The target is a urease accessory protein from a fungus of the family Lyophyllaceae, possibly a single domain of it. The binder is a 120-residue nanobody, numbered sequentially rather than by an antibody scheme.

Target sequence: MQNMTFSVSMDGALFLLPDPVTCFRAASYSQTQTFHLSKNASLVVLDWLTSGRMSMGEEWVFSRYHSTNELWAEGRRVAKDVMLLDEQVNLTSNLPPRYMADRLAPYSCYAMVILYGPLVQYTIRHLSTQYDQISIFKTKAPAEMIWSLSPLAGQGAIIRVAGKETEVVKTWLKQSLVDLQEAVGNDVYRIAFI

Starting nanobody: EVQLVESGGGLVQPGGSLRLSCAASGFTISSYSMAWFRQAPGKEREFVAESFSTGVVSYGASVVGRFTMSRDDSKNTVYLQMNSLRAEDTAVYYCAAGRYIGLGGRKVYWGQGTLVTVSS

Structure prediction before any mutation:
């Protein structure tokens, strides 16, 4: 279990754009991250996972993924996001067990992004407009990728993405966050989404 | 109770015009995509137009250039202005409202429809 606490100084910024967590057979992953932002601080946190060895038929064969991201701004809790993907075994029922692959099909990659603070406001507005223009009546399931945007109290949003392939999600993230590239650093940004 | 109520249907001659209205109650259309569909006898329901909450409108190929969809959020109502009507436009016209809820979830409401007949 990883438990990390981050503090972002007044007018500061923190960009966490890690590689996706790759699941392995019977792997168990647990992480808690807590972010404390001072006045006018900005945050971008990417938390994402992908199934391992998809070409070898091993999608979603890990047993547990548990990731918590908690955000405090100026001493006030703004968000607590918990992603829990767990194999369920119903020991008190005749119902068949529901494997992780069944819950995630057809998608092999999931991403969550927390955006908060003054540096991300243009990105939030742009993505909000795009989200409000996704046709609901003409879309045929299952889509190659789906995503959602939820506003946070104050100056933020949570983005969630699911895609049939890791490259689909990665490409979307790279394009969707592109207005932040200069602030992140051009080389760092490019490497984050290789 | 959520309701979508279409009105303004009727009998009209080819080349004529007609304006449909869809009044919503039980929810506010400002955060919804609104759409018109139609279903002619013996045919599948056909997409006519969609007005996104951003104000952008998309049209089906069979009606583009002849139909205009608009919305009035203050009256909680959407409209379909139908010009240069043809016999092939004869159908029951349905209003629909929809929005995404979270990742992959959808909420959709349908009206009961209003009949448009284009005939000499």
């Amino acid at each position: 279990m990883q438990n990390m606490t981050f503090s972002v100084s007044m007018d500061g910024a923190l960009f966490l754009l890690p590689d996706p967590v790759t699941c392995f057979r019977a792997a168990s992953y647990s992480q808690t991250q807590t972010f404390h932002l001072s006045k006018n601080a900005s945050l971008v946190v990417l938390d994402w996972l992908t199934s391992g060895r998809m070409s070898m038929g091993e999608e979603w064969v890990f047993s547990r993924y548990h990731s918590t991201n908690e955000l405090w701004a100026e001493g006030r809790r703004v968000a607590k996001d918990v992603m829990l993907l767990d194999e369920q075994v119903n020991l008190t029922s005749n119902l068949p067990p529901r494997y992780m692959a069944d819950r995630l099909a057809p998608y092999s990659c999931y991403a969550m992004v927390i955006l908060y603070g003054p540096l991300v406001q243009y990105t939030i507005r742009h993505l909000s407009t795009q989200y409000d223009q996704i046709s609901i009546f003409k879309t045929k399931a299952p889509a190659e990728m789906i995503w959602s945007l939820s506003p946070l109290a104050g100056q933020g949003a949570i983005i969630r993405v699911a895609g049939k392939e890791t490259e689909v999600v990665k490409t979307w993230l790279k394009q969707s966050l592109v207005d932040l590239q200069e602030a992140v650093g051009n080389d760092v940004y490019r490497i984050a989404f290789i | 109770e959520v309701q979508l109520v279409e009105s303004g249907g009727g009998l009209v001659q080819p080349g004529g015009s007609l304006r449909l209205s869809c009044a919503a109650s039980g929810f506010t259309i400002s955060s919804y995509s609104m759409a018109w569909f139609r279903q002619a006898p013996g045919k599948e329901r056909e997409f006519v137009a969609e007005s996104f909450s951003t104000g952008v409108v998309s049209y089906g190929a069979s009606v583009v250039g002849r139909f205009t969809m608009s919305r009035d959020d203050s009256k909680n109502t959407v409209y379909l202005q139908m010009n240069s009507l043809r016999a092939e436009d004869t159908a029951v016209y349905y209003c629909a409202a929809g929005r995404y809820i979270g990742l992959g979830g959808r909420k959709v409401y349908w009206g009961q429809g209003t009949l448009v007949t284009v005939s000499s």

The site centres on a target loop running from Ile134 to Thr139. Nearby lie helical Tyr131, Asp132 and Gln133, and strand residues including Tyr110, Ile146, Trp147 and Arg160. All structures and binding changes here are computed by a model, and none is measured.

## Mutant 1

Q: Binder Ser33 in CDR1 grazes target Asp132, Ile136 and Phe137, while Arg106 in CDR3 rests on Ile136 and hydrogen-bonds to its backbone. What does Ser33Ile+Arg106Phe do?

A: The modelled interface deteriorates sharply, and no reliable pose emerges. Phenylalanine cannot donate arginine's hydrogen bond, and isoleucine may crowd position 33; either could matter.

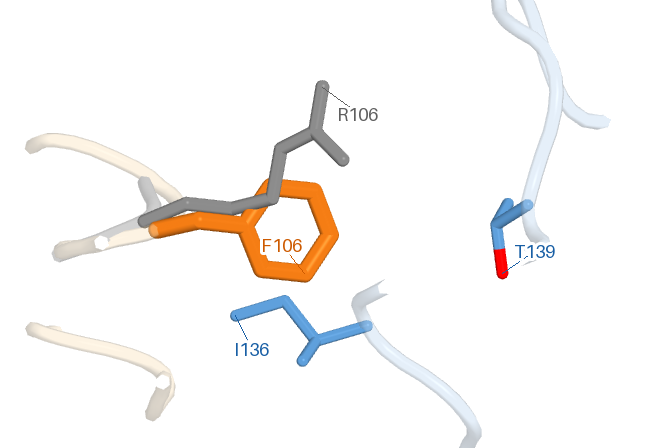
Arg106Phe overlaid on the earlier pose near target Ile136 and Thr139, with the old side chain gray, the new one orange and target residues blue. These views use one predicted model apiece and draw its polar contacts as dashes; some don't hold up in repeat predictions, and the text doesn't count them.

## Mutant 2

Q: Binder Leu103 in CDR3 nestles against target Tyr110, Ile146, Trp147 and Arg160, and Ser33 makes only light contact. How does Ser33Lys+Leu103Asn fare?

A: Predicted binding is far weaker, and the nanobody cannot be placed with confidence. Polar asparagine probably suits this largely hydrophobic patch poorly, though the long, charged lysine may contribute.

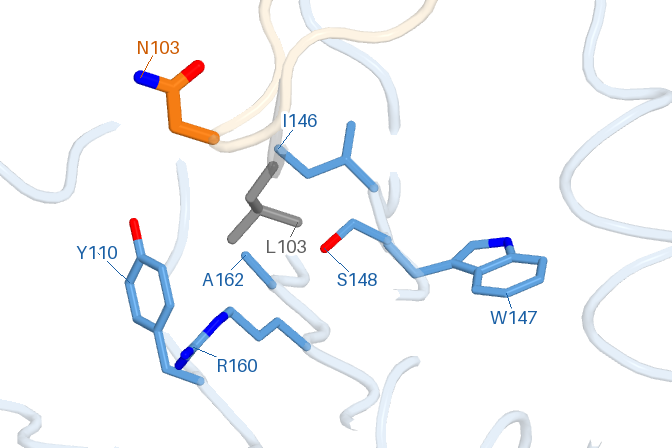
Leu103Asn overlaid on the earlier pose among target Tyr110, Ile146, Trp147 and Arg160.

## Mutant 3

Q: In the binder's CDR2, Ser53 brushes target Asp132 and Ser58 brushes Lys138. What follows from Ser53Gly+Ser58Ile?

A: Predicted binding is essentially unchanged, so the start remains the running best. Gly53 keeps no lasting contact, and Ile58 just reaches target Ser135. Contacts gained elsewhere, including a hydrogen bond from binder Arg106 to target Thr139, bring no net benefit. Neither serine seems essential.

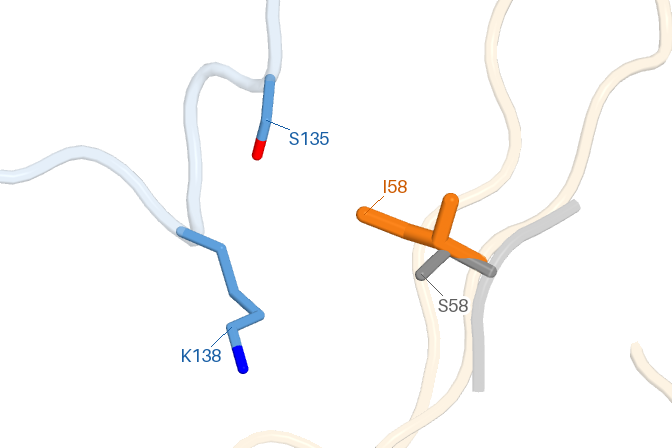
Ser58Ile beside target Ser135 and Lys138.

## Mutant 4

Q: Binder Gly102 lightly touches target Tyr131 and Ser148, next to Leu103 on its hydrophobic patch. What is the effect of Gly102Pro+Leu103Pro?

A: The modelled interface deteriorates greatly, leaving no dependable pose. Consecutive prolines restrict the backbone and may distort CDR3, which also loses leucine's reach.

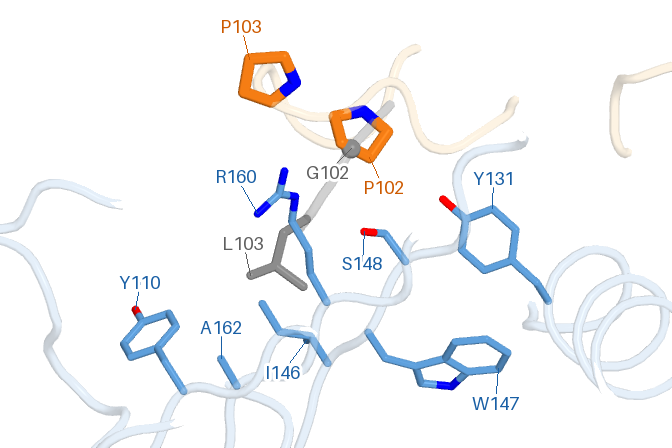
Gly102Pro+Leu103Pro overlaid on the earlier pose near target Tyr110, Tyr131, Ile146 and Trp147.

## Mutant 5

Q: In CDR3, binder Arg99 skims target Ile136 and Gly104 skims Ile146. What happens with Arg99Met+Gly104Val?

A: Predicted binding is much weaker. Met99 stays marginal, Val104 presses on target Ile146, and Leu103 adds target Val161. However, binder Thr54 and Val56 lose their hold on target Gln133, including a hydrogen bond. The nanobody may have shifted, gaining at CDR3 at a greater cost to CDR2.

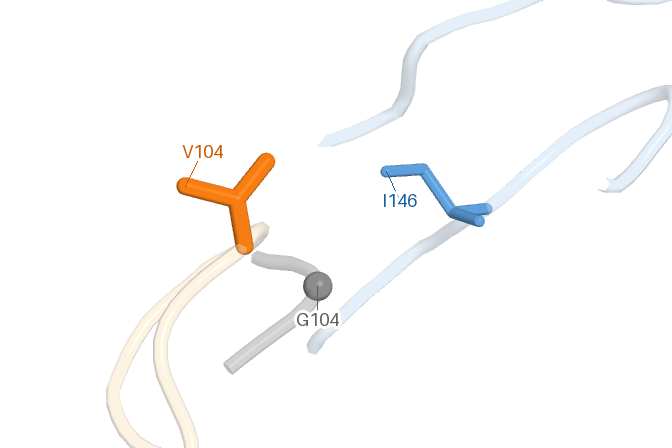
Gly104Val beside target Ile146.

## Mutant 6

Q: Binder Thr54 in CDR2 lies against target Asp132 and Gln133, hydrogen-bonding to the latter, and Ala96 in CDR3 meets Phe137. What does Thr54Leu+Ala96Val give?

A: A large deterioration of the modelled interface, with no trustworthy pose. Leucine lacks a hydroxyl for this polar surface, and valine may leave too little room for target Phe137. The two effects cannot be separated.

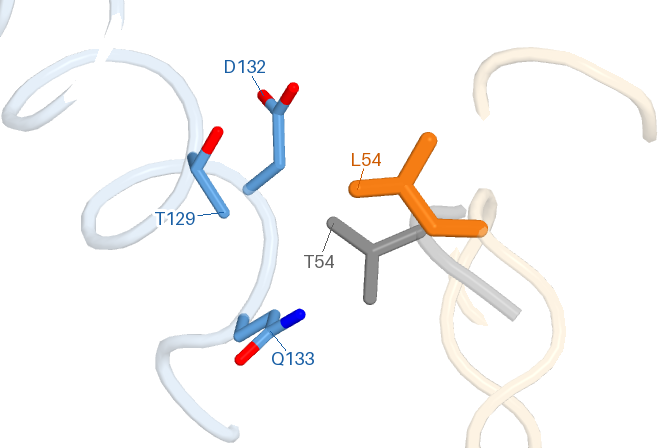
Thr54Leu near target Thr129, Asp132 and Gln133.

## Mutant 7

Q: Binder Tyr100 in CDR3 covers target Tyr131, Ile134, Ser135 and Ile136 and hydrogen-bonds to the Ser135 backbone, while Arg99 grazes Ile136. How does Arg99Glu+Tyr100Leu compare?

A: The modelled interface holds about level, and the running best stays. Leu100 keeps target Tyr131, Ile134 and Ile136 but loses Ser135. Glu99 remains peripheral, and binder Val108 reaches target Phe137. Nonpolar contact at position 100 seems to matter more than the hydrogen bond.

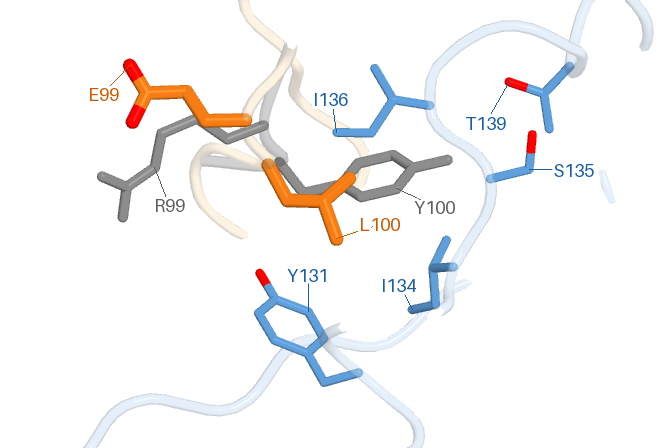
Arg99Glu+Tyr100Leu near target Tyr131, Ile134, Ser135 and Ile136.

## Mutant 8

Q: Binder Val56 in CDR2 leans on target Gln133, and Leu103 sits by Ile146 and Trp147. What comes of Val56Asn+Leu103Met?

A: Predicted binding falls steeply, and the pose becomes uncertain. Methionine is hydrophobic but may miss leucine's branched fit, while asparagine gives up valine's nonpolar surface.

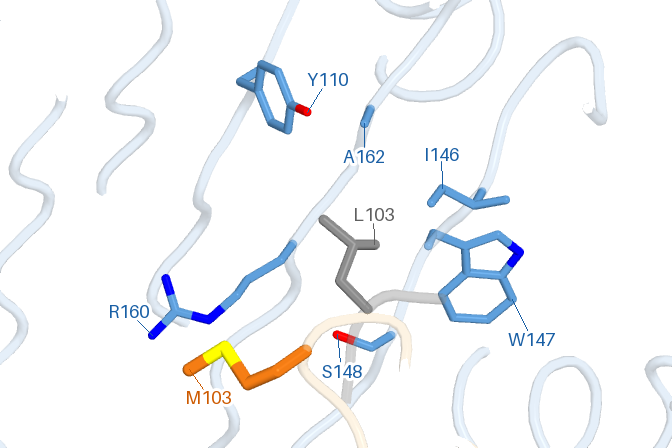
Leu103Met overlaid on the earlier pose among target Tyr110, Ile146, Trp147 and Arg160.

## Mutant 9

Q: Binder Glu50 in CDR2 hydrogen-bonds to target Ser135 and contacts Phe137, and Arg106 bonds to the Ile136 backbone. What does Glu50Tyr+Arg106Tyr do?

A: The modelled interface deteriorates severely, without a credible pose. Rigid rings probably struggle to reproduce the bonds these flexible, charged side chains make to the target loop.

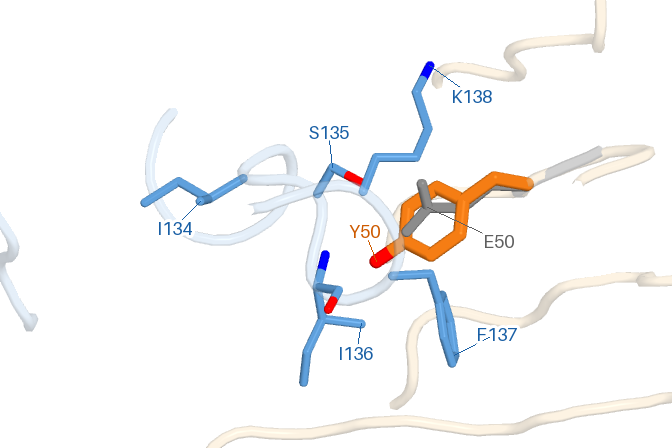
Glu50Tyr overlaid on the earlier pose beside the target loop from Ile134 to Lys138.

## Mutant 10

Q: Binder Phe52 in CDR2 lies across target Gln133 and Ser135, and Leu103 occupies the strand patch. How does Phe52Tyr+Leu103Met fare?

A: Predicted binding is much weaker, with no settled pose. Leu103Met has now failed with two different partners, which casts suspicion on it without clearing the added hydroxyl at position 52.

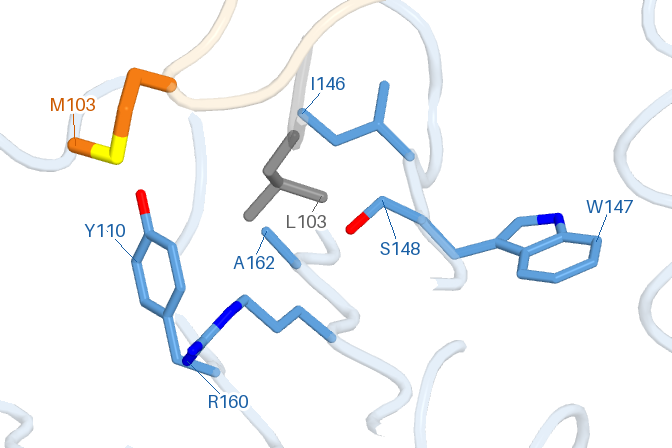
Leu103Met overlaid on the earlier pose near target Tyr110, Ile146, Trp147 and Arg160.

## Mutant 11

Q: Binder Ser53 only grazes target Asp132, whereas Leu103 sits firmly on Tyr110, Ile146, Trp147 and Arg160. What follows from Ser53Arg+Leu103Phe?

A: Predicted binding weakens greatly. Yet Arg53 forms a salt bridge with target Asp132, and Phe103 keeps leucine's partners and adds Val161. These contacts do not explain the loss, although every mutant replacing Leu103 so far has fared badly.

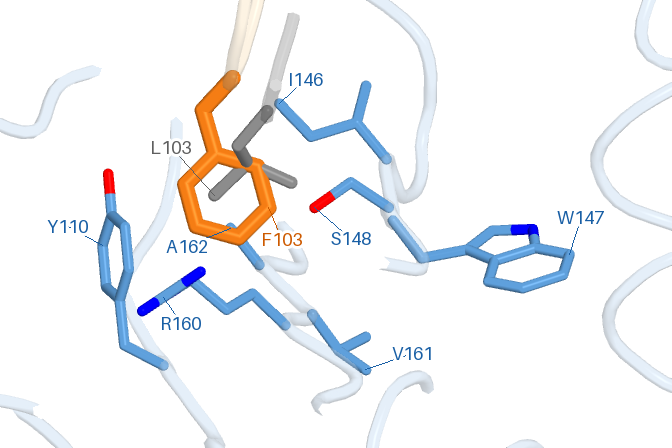
Leu103Phe among target Tyr110, Ile146, Trp147, Arg160 and Val161.

## Mutant 12

Q: Binder Ser58 brushes target Lys138, and Tyr100 spans Tyr131 and Ile134 through Ile136. What is the effect of Ser58Thr+Tyr100Pro?

A: Predicted binding hardly moves, and the start is still the running best. Thr58 remains at the fringe of target Lys138. Pro100 loses the hydrogen bond but retains target Tyr131 and Ile136, suggesting that even a compact nonpolar ring can serve.

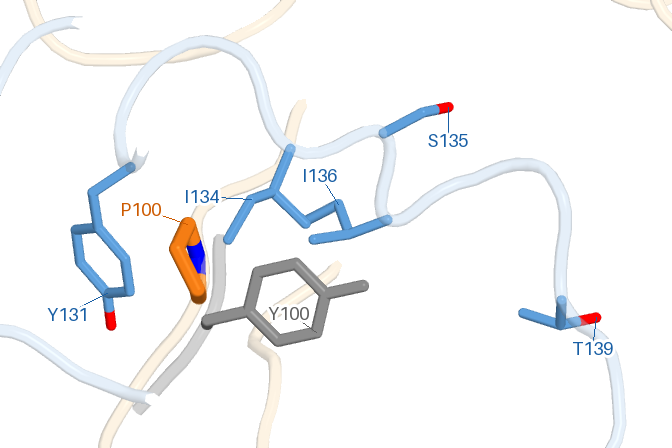
Tyr100Pro near target Tyr131, Ile134, Ser135 and Ile136.

## Mutant 13

Q: Binder Arg99 skims target Ile136, and Tyr100 lies along that residue and its neighbours. What happens with Arg99Gly+Tyr100Ser?

A: The modelled interface deteriorates heavily, and no convincing pose remains. Unlike leucine or proline, serine offers little nonpolar surface, a plausible cause. Glycine may also loosen CDR3.

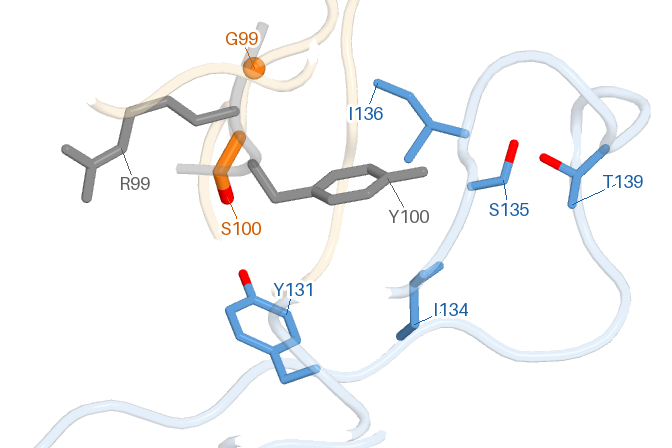
Arg99Gly+Tyr100Ser near target Tyr131, Ile134, Ser135 and Ile136.

## Mutant 14

Q: Binder Ser33 lightly touches target Asp132, Ile136 and Phe137, and Ser58 just reaches Lys138. What does Ser33Thr+Ser58Asp give?

A: The modelled interface improves, and both edits enter the new running best. Thr33 settles against target Ile136 and Phe137, and Asp58 forms a salt bridge with Lys138. Binder Val108 gains contact with target Phe137 as Glu50 loses it. Threonine's methyl may fit where isoleucine and lysine were too large, and aspartate supplies a charge that the neutral replacements at 58 lacked. Either or both could account for the gain.

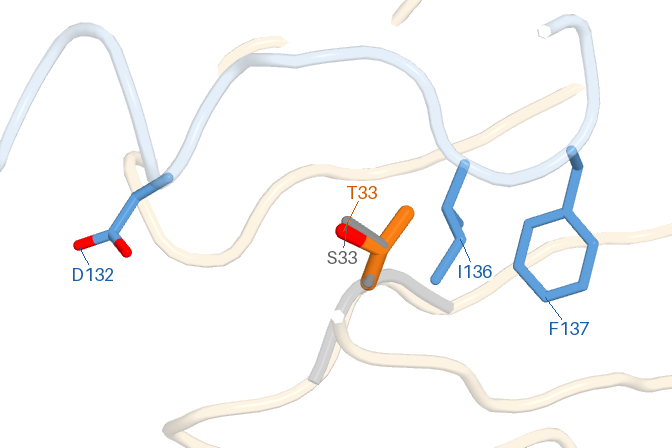
Ser33Thr beside target Asp132, Ile136 and Phe137.

## Mutant 15

Q: In the running best, binder Tyr100 contacts target Ile134, Ser135 and Ile136 and bonds to the Ser135 backbone, while Gly104 grazes Ile146. How does Tyr100Phe+Gly104Trp compare?

A: Predicted binding is stronger, and both edits are kept. Phe100 preserves the packing without the hydrogen bond, and Trp104 spreads over target Tyr107, Ile146 and Ala162. Binder Glu50 gains a salt bridge to target Lys138 but packs less on Ser135. Binder Arg106 loses its backbone bond, and Val108 leaves target Phe137. Tryptophan's broad ring, reaching surface that valine did not, plausibly helps, though it is not tested alone.

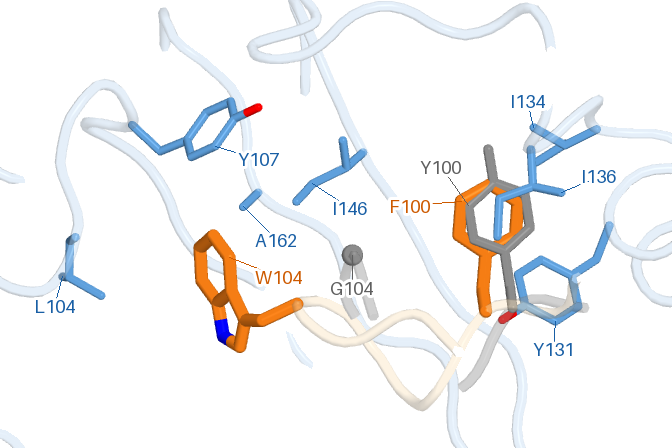
Tyr100Phe+Gly104Trp near target Tyr107, Ile134, Ile136, Ile146 and Ala162.

## What the target wants

The overall best is Ser33Thr+Ser58Asp+Tyr100Phe+Gly104Trp. Its predicted binding is stronger than the start's, and its interface is modelled with moderate confidence.

Final nanobody: EVQLVESGGGLVQPGGSLRLSCAASGFTISSYTMAWFRQAPGKEREFVAESFSTGVVDYGASVVGRFTMSRDDSKNTVYLQMNSLRAEDTAVYYCAAGRFIGLWGRKVYWGQGTLVTVSS

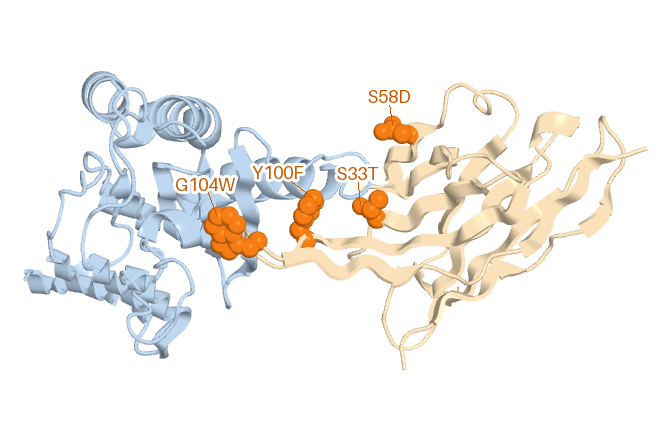
The final complex, with the target pale blue, the binder pale orange and the changed side chains as orange spheres.

Because all edits came in pairs, preferences at single positions are inferences. The predictions favor hydrophobic CDR3 side chains: leucine at 103 against target Tyr110, Ile146, Trp147 and Arg160, tryptophan at 104 reaching Tyr107 and Ala162, and a residue with nonpolar surface at 100 against Ile136.

Around target Phe137, they favor small binder residues, Thr33 and Ala35 with Ala96, alongside framework Phe37. Target Lys138 suits the acidic binder Glu50 and Asp58, with Phe47 packed against it. Binder Phe52, Thr54 and Val56 hold target Gln133, with threonine supplying a hydrogen bond, and Arg106 rests on target Ile136.

The predictions argue against replacing binder Leu103, even with another hydrophobic residue, and against large side chains at 33, serine at 100, or aromatic rings at 50 and 106. They also disfavor gaining CDR3 contact at the expense of the hold on target Gln133.